Researcher: The target is an LTXXQ motif family protein, with this sequence: MIPAPELRRQLSRMREAHRQTQRQLDMVDRQITRRMTALIPGLLPRRSHYHRGKPADPGAFLERYRAQVSALTTERQPEIEALSLKLALQEQAIANFIERHGHEAGLSEQVP

The starting nanobody, numbered sequentially along its chain, is: EVQLVESGGGVVQPGGSLRLSCAASGFTISDYRMYWYRQAAGIERELIAAILPGGRGFYVDSVKGRFTISRDNSENTMYLQMNSLRAEDTGLYYCARFGSGGGGSPGAGALIWGQGTLVTVSS

In silico complex, binder last:
């Protein structure tokens, strides 16, 4: 039988590993955002002779923007999938650990 | 209180389709990774799909191309569209969320489940 303070330390380590994996996934999102920011000038519409005064089509810009976000996300998709799977497994392990030990060791998650 | 309620299960022939729903209350589903799991008789629950806060879906290989996860944020409801169903898809389907869901940090350490909705694929 594992003593209660050691159970709490084990859970804390599992939670820290989970936070690190979440930060890795967040970093991929930030890297995509940085790449998009660098690409925005190239998504603007080309100038056209004699169309001065007409507003640009905001739907066309949004379509190009969305297509580019999709392309960059697809480039990183294997990484996103691997990190998402790892998070799901970590979350299941934490839930199982709490279910197995939580009442005796006070490991229950606080519900808001 | 945080609750998840699955619905939409039923009996369907192989090759058929079903759409499952997961109605959430007590939290905003777009703030969390949400999951679909399934459990066949005598087997541990297995992850089949997830939807990230940004709306992108992720699937295990056994359901890729056949299942689509989605959500409607105005209804606070997640969906699983299941096409080309096979006998091995038979099982109890659960939606799940990880964490406490309060205005605090993620990583509280429990999965929250519904009671599940039964899918039977049989001729």
């Amino acid at each position: 039988m594992i003593p209660a303070p050691e159970l709490r330390r084990q859970l804390s380590r599992m939670r820290e590993a989970h936070r690190q994996t979440q930060r890795q996934l967040d970093m991929v999102d930030r890297q995509i955002t940085r790449r998009m920011t660098a690409l925005i000038p190239g998504l603007l519409p080309r100038r056209s002779h004699y169309h001065r005064g007409k507003p640009a089509d905001p739907g066309a810009f949004l379509e190009r923007y969305r297509a580019q976000v999709s392309a960059l996300t697809t480039e990183r998709q294997p990484e996103i999938e691997a990190l998402s799977l790892k998070l799901a497994l970590q979350e299941q392990a934490i839930a199982n650990f709490i279910e197995r030990h939580g009442h005796e060791a006070g490991l229950s998650e606080q519900v808001p | 209180e945080v609750q998840l309620v699955e619905s939409g299960g039923g009996v369907v022939q192989p090759g058929g389709s079903l759409r499952l729903s997961c109605a959430a209350s007590g939290f905003t589903i777009s703030d969390y990774r949400m999951y679909w799991y399934r459990q066949a008789a005598g087997i541990e629950r297995e992850l089949i799909a997830a939807i990230l806060p940004g709306g992108r879906g992720f699937y295990v290989d056994s359901v890729k191309g056949r299942f689509t996860i989605s959500r409607d944020n105005s209804e606070n409801t997640m969906y699983l569209q299941m096409n080309s169903l096979r006998a091995e898809d038979t099982g109890l389907y659960y939606c799940a969320r990880f964490g406490s869901g309060g205005g605090g940090s993620p990583g509280a350490g429990a999965l929250i489940w519904g009671q599940g909705t039964l899918v039977t694929v049989s001729s």

Modeller: All structures and shifts in binding discussed here are computed predictions, unconfirmed by measurement.

Researcher: Is the G102W+G107Q variant likely to gain or lose affinity for the target?

Modeller: Likely neither; predicted affinity holds. Neither CDR3 glycine has a steady partner on the target. The new W102 finds none either, Q107 only grazes target V111, and binder A108 loses its contact with target E109. The added bulk builds little interface, and the starting sequence remains the working design.

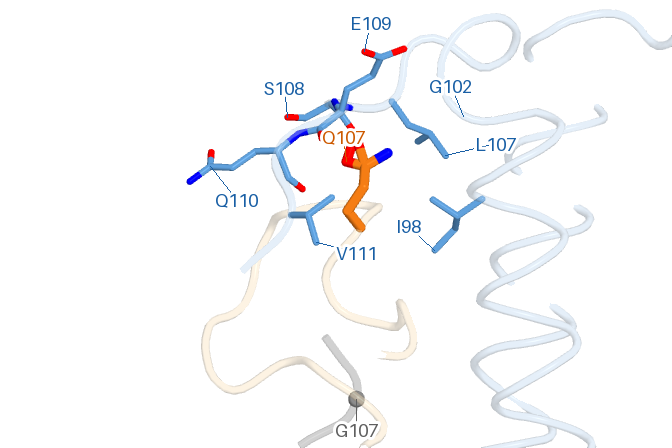
G107Q near target I98, E109 and V111, with the old binder laid onto the new pose, the old side chain gray, the new one orange and target residues blue. Only one of the repeated predictions is pictured each time, with dashes for its possible hydrogen bonds; the description keeps to bonds found in a majority of the models.

Researcher: Is Y35F+G109D deleterious to binding?

Modeller: Yes, it is predicted to be deleterious, so it is dropped. In CDR1, Y35 rests against target A88 and E91 and hydrogen-bonds to E91, while G109 in CDR3 brushes target residues including I94, I98 and E109. The variant cannot be placed reliably. Losing the tyrosine hydroxyl could hurt, as could putting an acid beside hydrophobic and acidic neighbours, but the trial does not separate them.

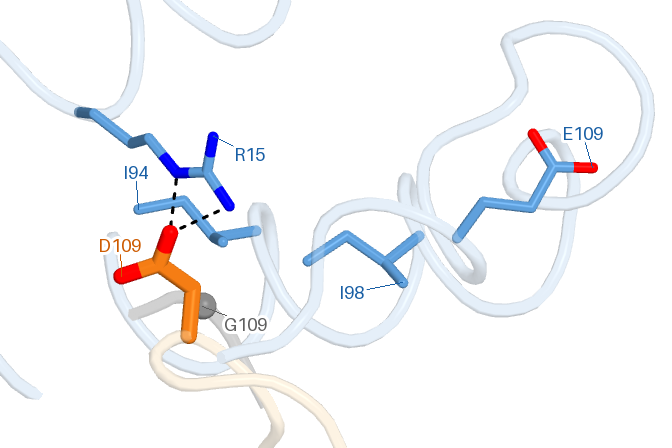
G109D with target R15, I94, I98 and E109.

Researcher: Characterise the effect of R33Y+R56I on binding.

Modeller: Unfavourable: modelled binding suffers, and the working design stands. R33 in CDR1 forms a salt bridge with target E91, hydrogen-bonds to Q22 and lies against L87. R56 in CDR2 only skims target T73 and Q77. No trustworthy pose emerges for the variant. Tyrosine cannot supply the salt bridge, which is a plausible cause, though either change could contribute.

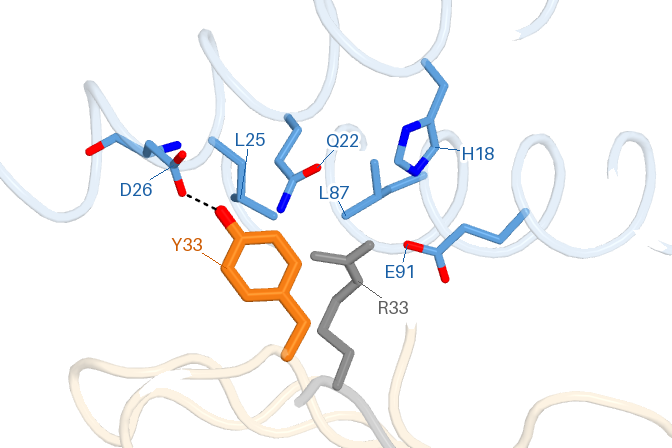
R33Y with target Q22, L87, E91 and their neighbours.

Researcher: Assess whether G107D is likely to gain or lose affinity.

Modeller: Likely neither; computed affinity is about level, and the change is not kept. Unlike glycine, D107 forms a salt bridge with target R19 and a backbone hydrogen bond to R15. Binder R56 also gains a hydrogen bond to target Q77, while binder A108 leaves target E109. The new polar contacts may only repay the cost of shedding water and ordering a flexible loop.

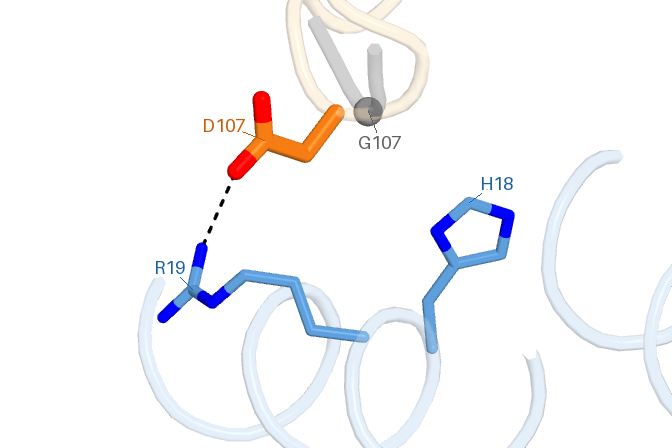
G107D with target H18 and R19.

Researcher: Does R33K harm binding?

Modeller: Yes, it is predicted to, so arginine stays. With lysine the complex has no dependable pose, although the positive charge is retained. Arginine's broad guanidinium group can donate hydrogen bonds in several directions, and lysine's shorter side chain and single amine may be unable to serve target Q22 and E91 together.

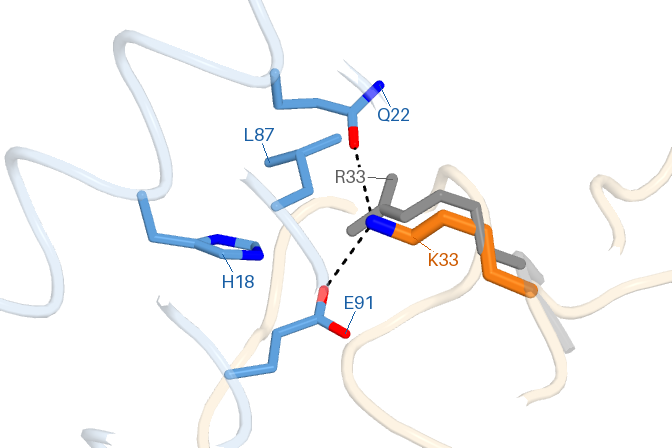
R33K with target H18, Q22, L87 and E91.

Researcher: How would you characterise the effect of Y35R?

Modeller: Unfavourable: predicted binding suffers, and tyrosine is retained. Arginine could in principle pair with target E91, but the variant's placement is too uncertain to show that. The site probably suits a rigid ring that covers target A88 while presenting a hydroxyl to E91.

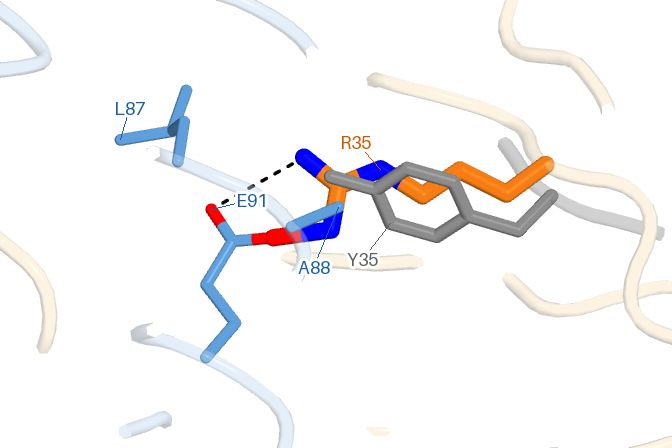
Y35R with target L87, A88 and E91.

Researcher: Is F58A likely to gain or lose affinity?

Modeller: Likely to gain, by a large predicted margin. F58 in CDR2 lies against target E81 and S84. Alanine keeps only the E81 contact, but backbone hydrogen bonds appear from binder G57 to target Q77 and from binder Y59 to target E81. Binder A108 loses its contact with target E109. Removing the ring seems to let the CDR2 backbone settle against the target helix. F58A enters the working design.

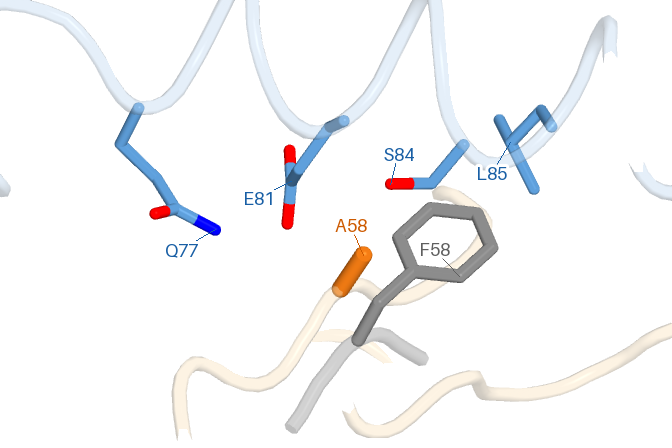
F58A with target Q77, E81, S84 and L85.

Researcher: Is L52Y deleterious to binding?

Modeller: Yes, strongly so in the prediction, and leucine stays. L52 in CDR2 touches target L25. Tyrosine keeps that contact and adds packing and a hydrogen bond with target S84, while binder R45 gains a backbone hydrogen bond to target Q92. These added contacts do not explain the loss.

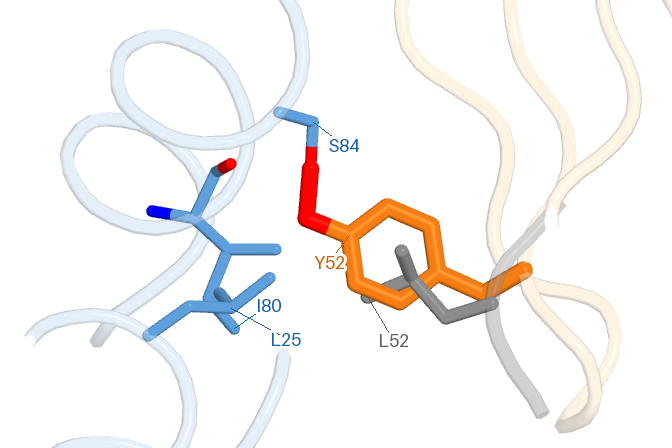
L52Y with target L25, I80 and S84.

Researcher: Characterise the effect of A58F+A110L.

Modeller: Very unfavourable: computed binding falls sharply, and neither change is kept. In CDR3, A110 hardly reaches target A95, whereas leucine sits against A95 and I98. The restored F58 regains target S84, but the backbone hydrogen bonds of binder G57 and Y59 disappear. That fits the idea that the ring holds CDR2 away from the helix, though the separate effect of A110L is unknown.

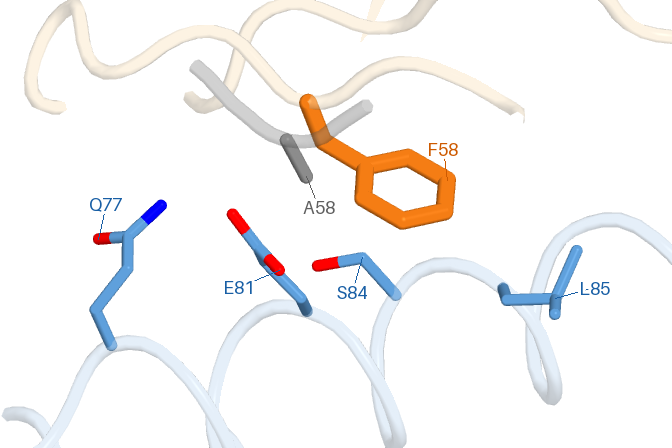
A58F with target Q77, E81, S84 and L85.

Researcher: Assess whether F98R+L111V is likely to gain or lose affinity.

Modeller: Likely to lose a great deal, as modelled, so the pair is discarded. In CDR3, F98 rests on target E91, and L111 on target Q92 and A95. R98 contacts E91 and hydrogen-bonds to Q92, but the shorter valine has no steady partner. The pose shifts, bringing binder R33 and A108 into contact with target H18 and breaking the bond from binder Y59 to target E81. Either change could drive that movement.

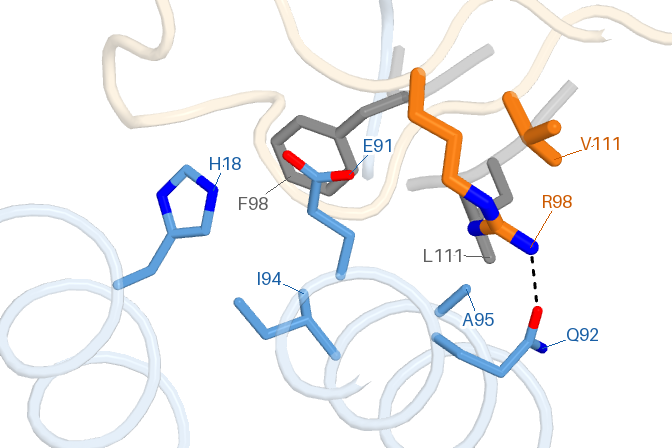
F98R+L111V with target H18, E91, Q92, I94 and A95.

Researcher: Is Y35H+G103R harmful to binding?

Modeller: Yes, it is predicted to be very harmful, and the working design stands. H35 still touches target A88 but loses tyrosine's packing and hydrogen bond with E91. Binder position 103 has no steady contact before or after. The binder also shifts: its R56 trades a salt bridge with target D29 for a hydrogen bond to Q77, and its R45 gains a backbone bond to target Q92. Histidine may be too short to reach E91, although G103R cannot be ruled out.

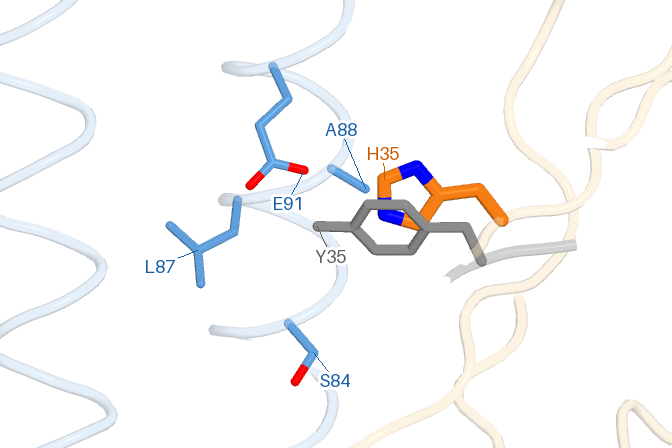
Y35H with target S84, L87, A88 and E91.

Researcher: What is the effect of Y59A on binding?

Modeller: Unfavourable: expected binding suffers greatly, so Y59 stays. Its backbone hydrogen bond to target E81 vanishes, and alanine merely grazes target L85. Binder G57 also loses its bond to target Q77, while binder L52 picks up target S84. Although Y59 bonds through its backbone, its ring probably helps hold this stretch of CDR2 in position.

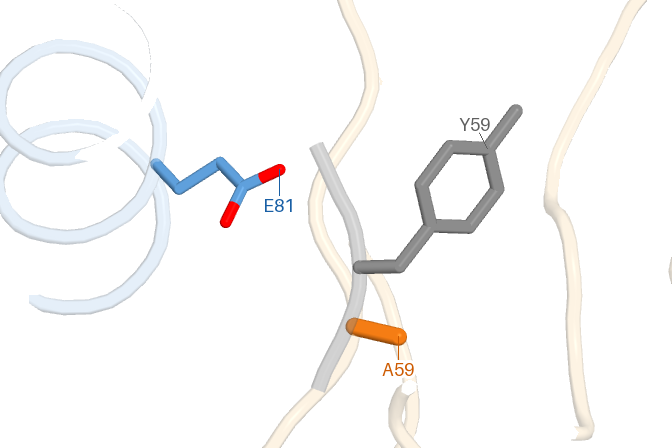
Y59A with target E81.

Researcher: Is R33N likely to gain or lose affinity?

Modeller: Likely to lose, by the prediction, and it is not adopted. Asparagine preserves the hydrogen bond to target Q22 but gives up the L87 packing and the E91 salt bridge. Together with the lysine trial, this suggests that the position needs arginine's combination of reach, charge and hydrogen bonding.

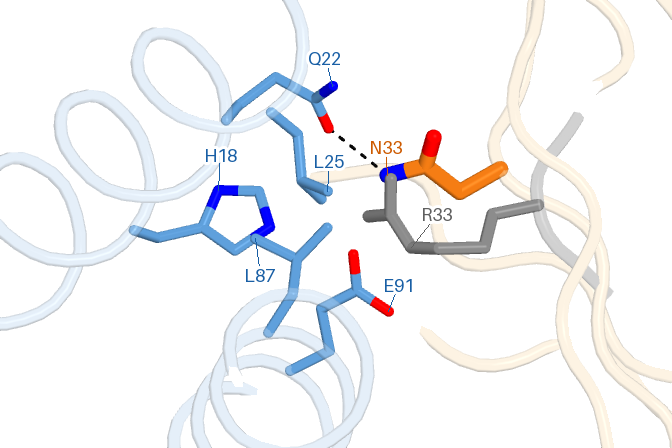
R33N with target Q22, L87, E91 and their neighbours.

Researcher: Is R56I+P106Y deleterious to binding?

Modeller: No; it is predicted to be advantageous, and both changes join the working design. I56 gives up arginine's salt bridge with target D29 but still lies against T73 and I80, a patch that may suit a compact hydrophobic side chain. Binder R45 gains a backbone hydrogen bond to target Q92. Position 106 in CDR3 has no steady contact either way, yet replacing proline could alter the loop, so neither change earns sole credit. The result does point toward R33Y as the trouble in the earlier pairing with R56I.

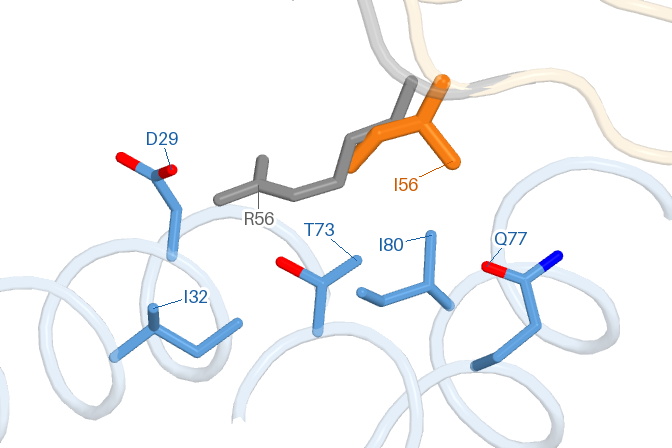
R56I with target D29, I32, T73, Q77 and I80.

Researcher: Characterise the effect of S105G.

Modeller: Neutral: modelled binding is essentially unaltered, and serine remains. S105 in CDR3 only brushes target Q110, and glycine makes no lasting contact, so there seems to be little at stake here.

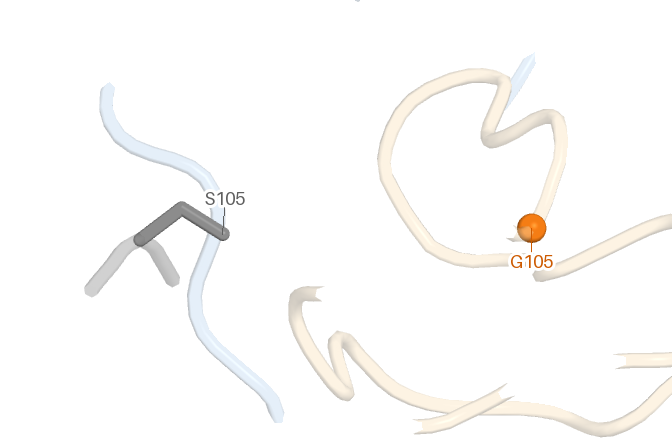
S105G with the old binder laid onto the new pose and no target residue close enough to draw.

Researcher: Assess whether G54S is likely to gain or lose affinity.

Modeller: Likely to gain, as computed, and it joins the working design. Neither residue at this CDR2 position touches the target steadily, though binder F98 gains contact with target I94. Serine might restrict the loop's flexibility, but no direct contact explains the improvement.

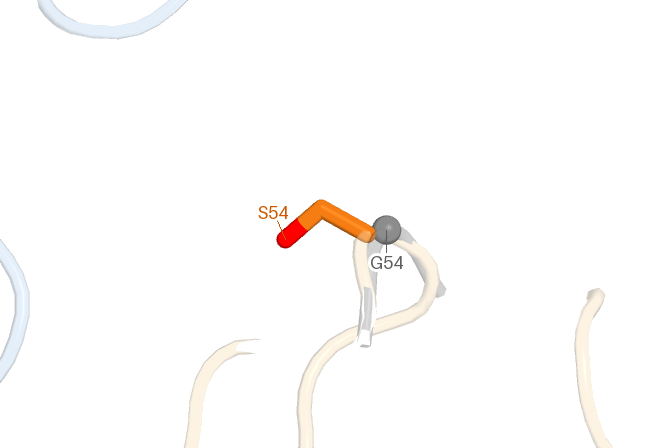
G54S with no target residue close enough to draw.

Researcher: Is F98Y deleterious to binding?

Modeller: Yes, predicted binding weakens, so phenylalanine stays. F98 nestles against target H18, E91 and I94, whereas tyrosine keeps H18 and E91 but loses I94. Accommodating the hydroxyl may pull the ring away from that hydrophobic partner.

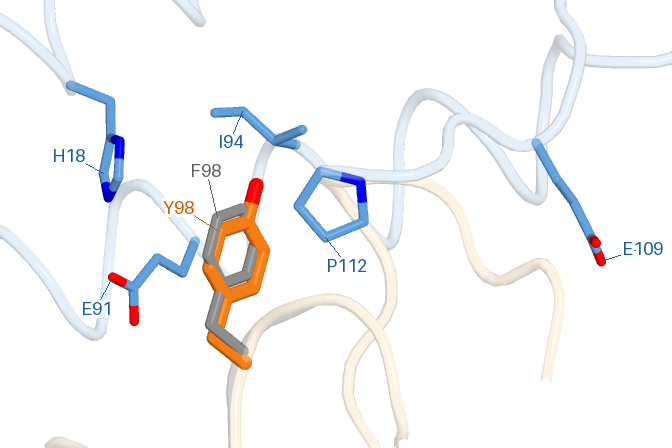
F98Y with target H18, E91, I94, E109 and P112.

Researcher: Which design comes out best overall?

Modeller: The one carrying G54S+R56I+F58A+P106Y. It is predicted to bind far better than the start, with moderate confidence in the modelled interface. Its sequence is: EVQLVESGGGVVQPGGSLRLSCAASGFTISDYRMYWYRQAAGIERELIAAILPSGIGAYVDSVKGRFTISRDNSENTMYLQMNSLRAEDTGLYYCARFGSGGGGSYGAGALIWGQGTLVTVSS

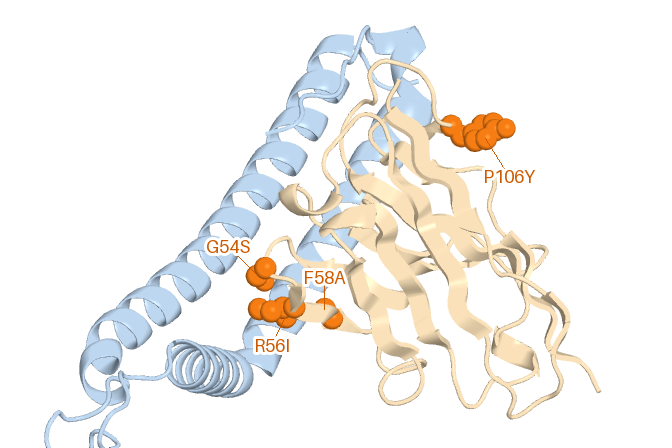
The whole final complex, with the target pale blue, the binder pale orange and side chains that differ from the start as orange spheres.

Researcher: What does this target want from a binder?

Modeller: The predictions favour a binder that follows the target helix from T73 to A95 and engages its glutamates E81 and E91. Around target E91, they favour binder R33 for the salt bridge, Y35 for a ring with a hydrogen-bonding tip, and F98 for nonpolar packing that extends to target I94. Binder L111 covers target Q92 and A95, supported by framework Y37 and R45 at Q92 and framework L47 at target L85 and A88.

Around target Q77 and E81, they favour a small side chain at binder position 58 with Y59 retained, apparently so that the CDR2 backbone can hydrogen-bond to the helix, while binder K64 pairs with E81. Serine is preferred to glycine at binder position 54, and I56 fits against target T73 and I80, though its predicted benefit appears only alongside P106Y.

They argue against replacing binder R33 or Y35, even conservatively, against an aromatic ring at 52 or 58, and against a hydroxyl on the ring at 98. Extra contacts from the glycine-rich stretch of CDR3 bring no clear predicted gain, so preserving the E91 contacts and the close approach of CDR2 comes first.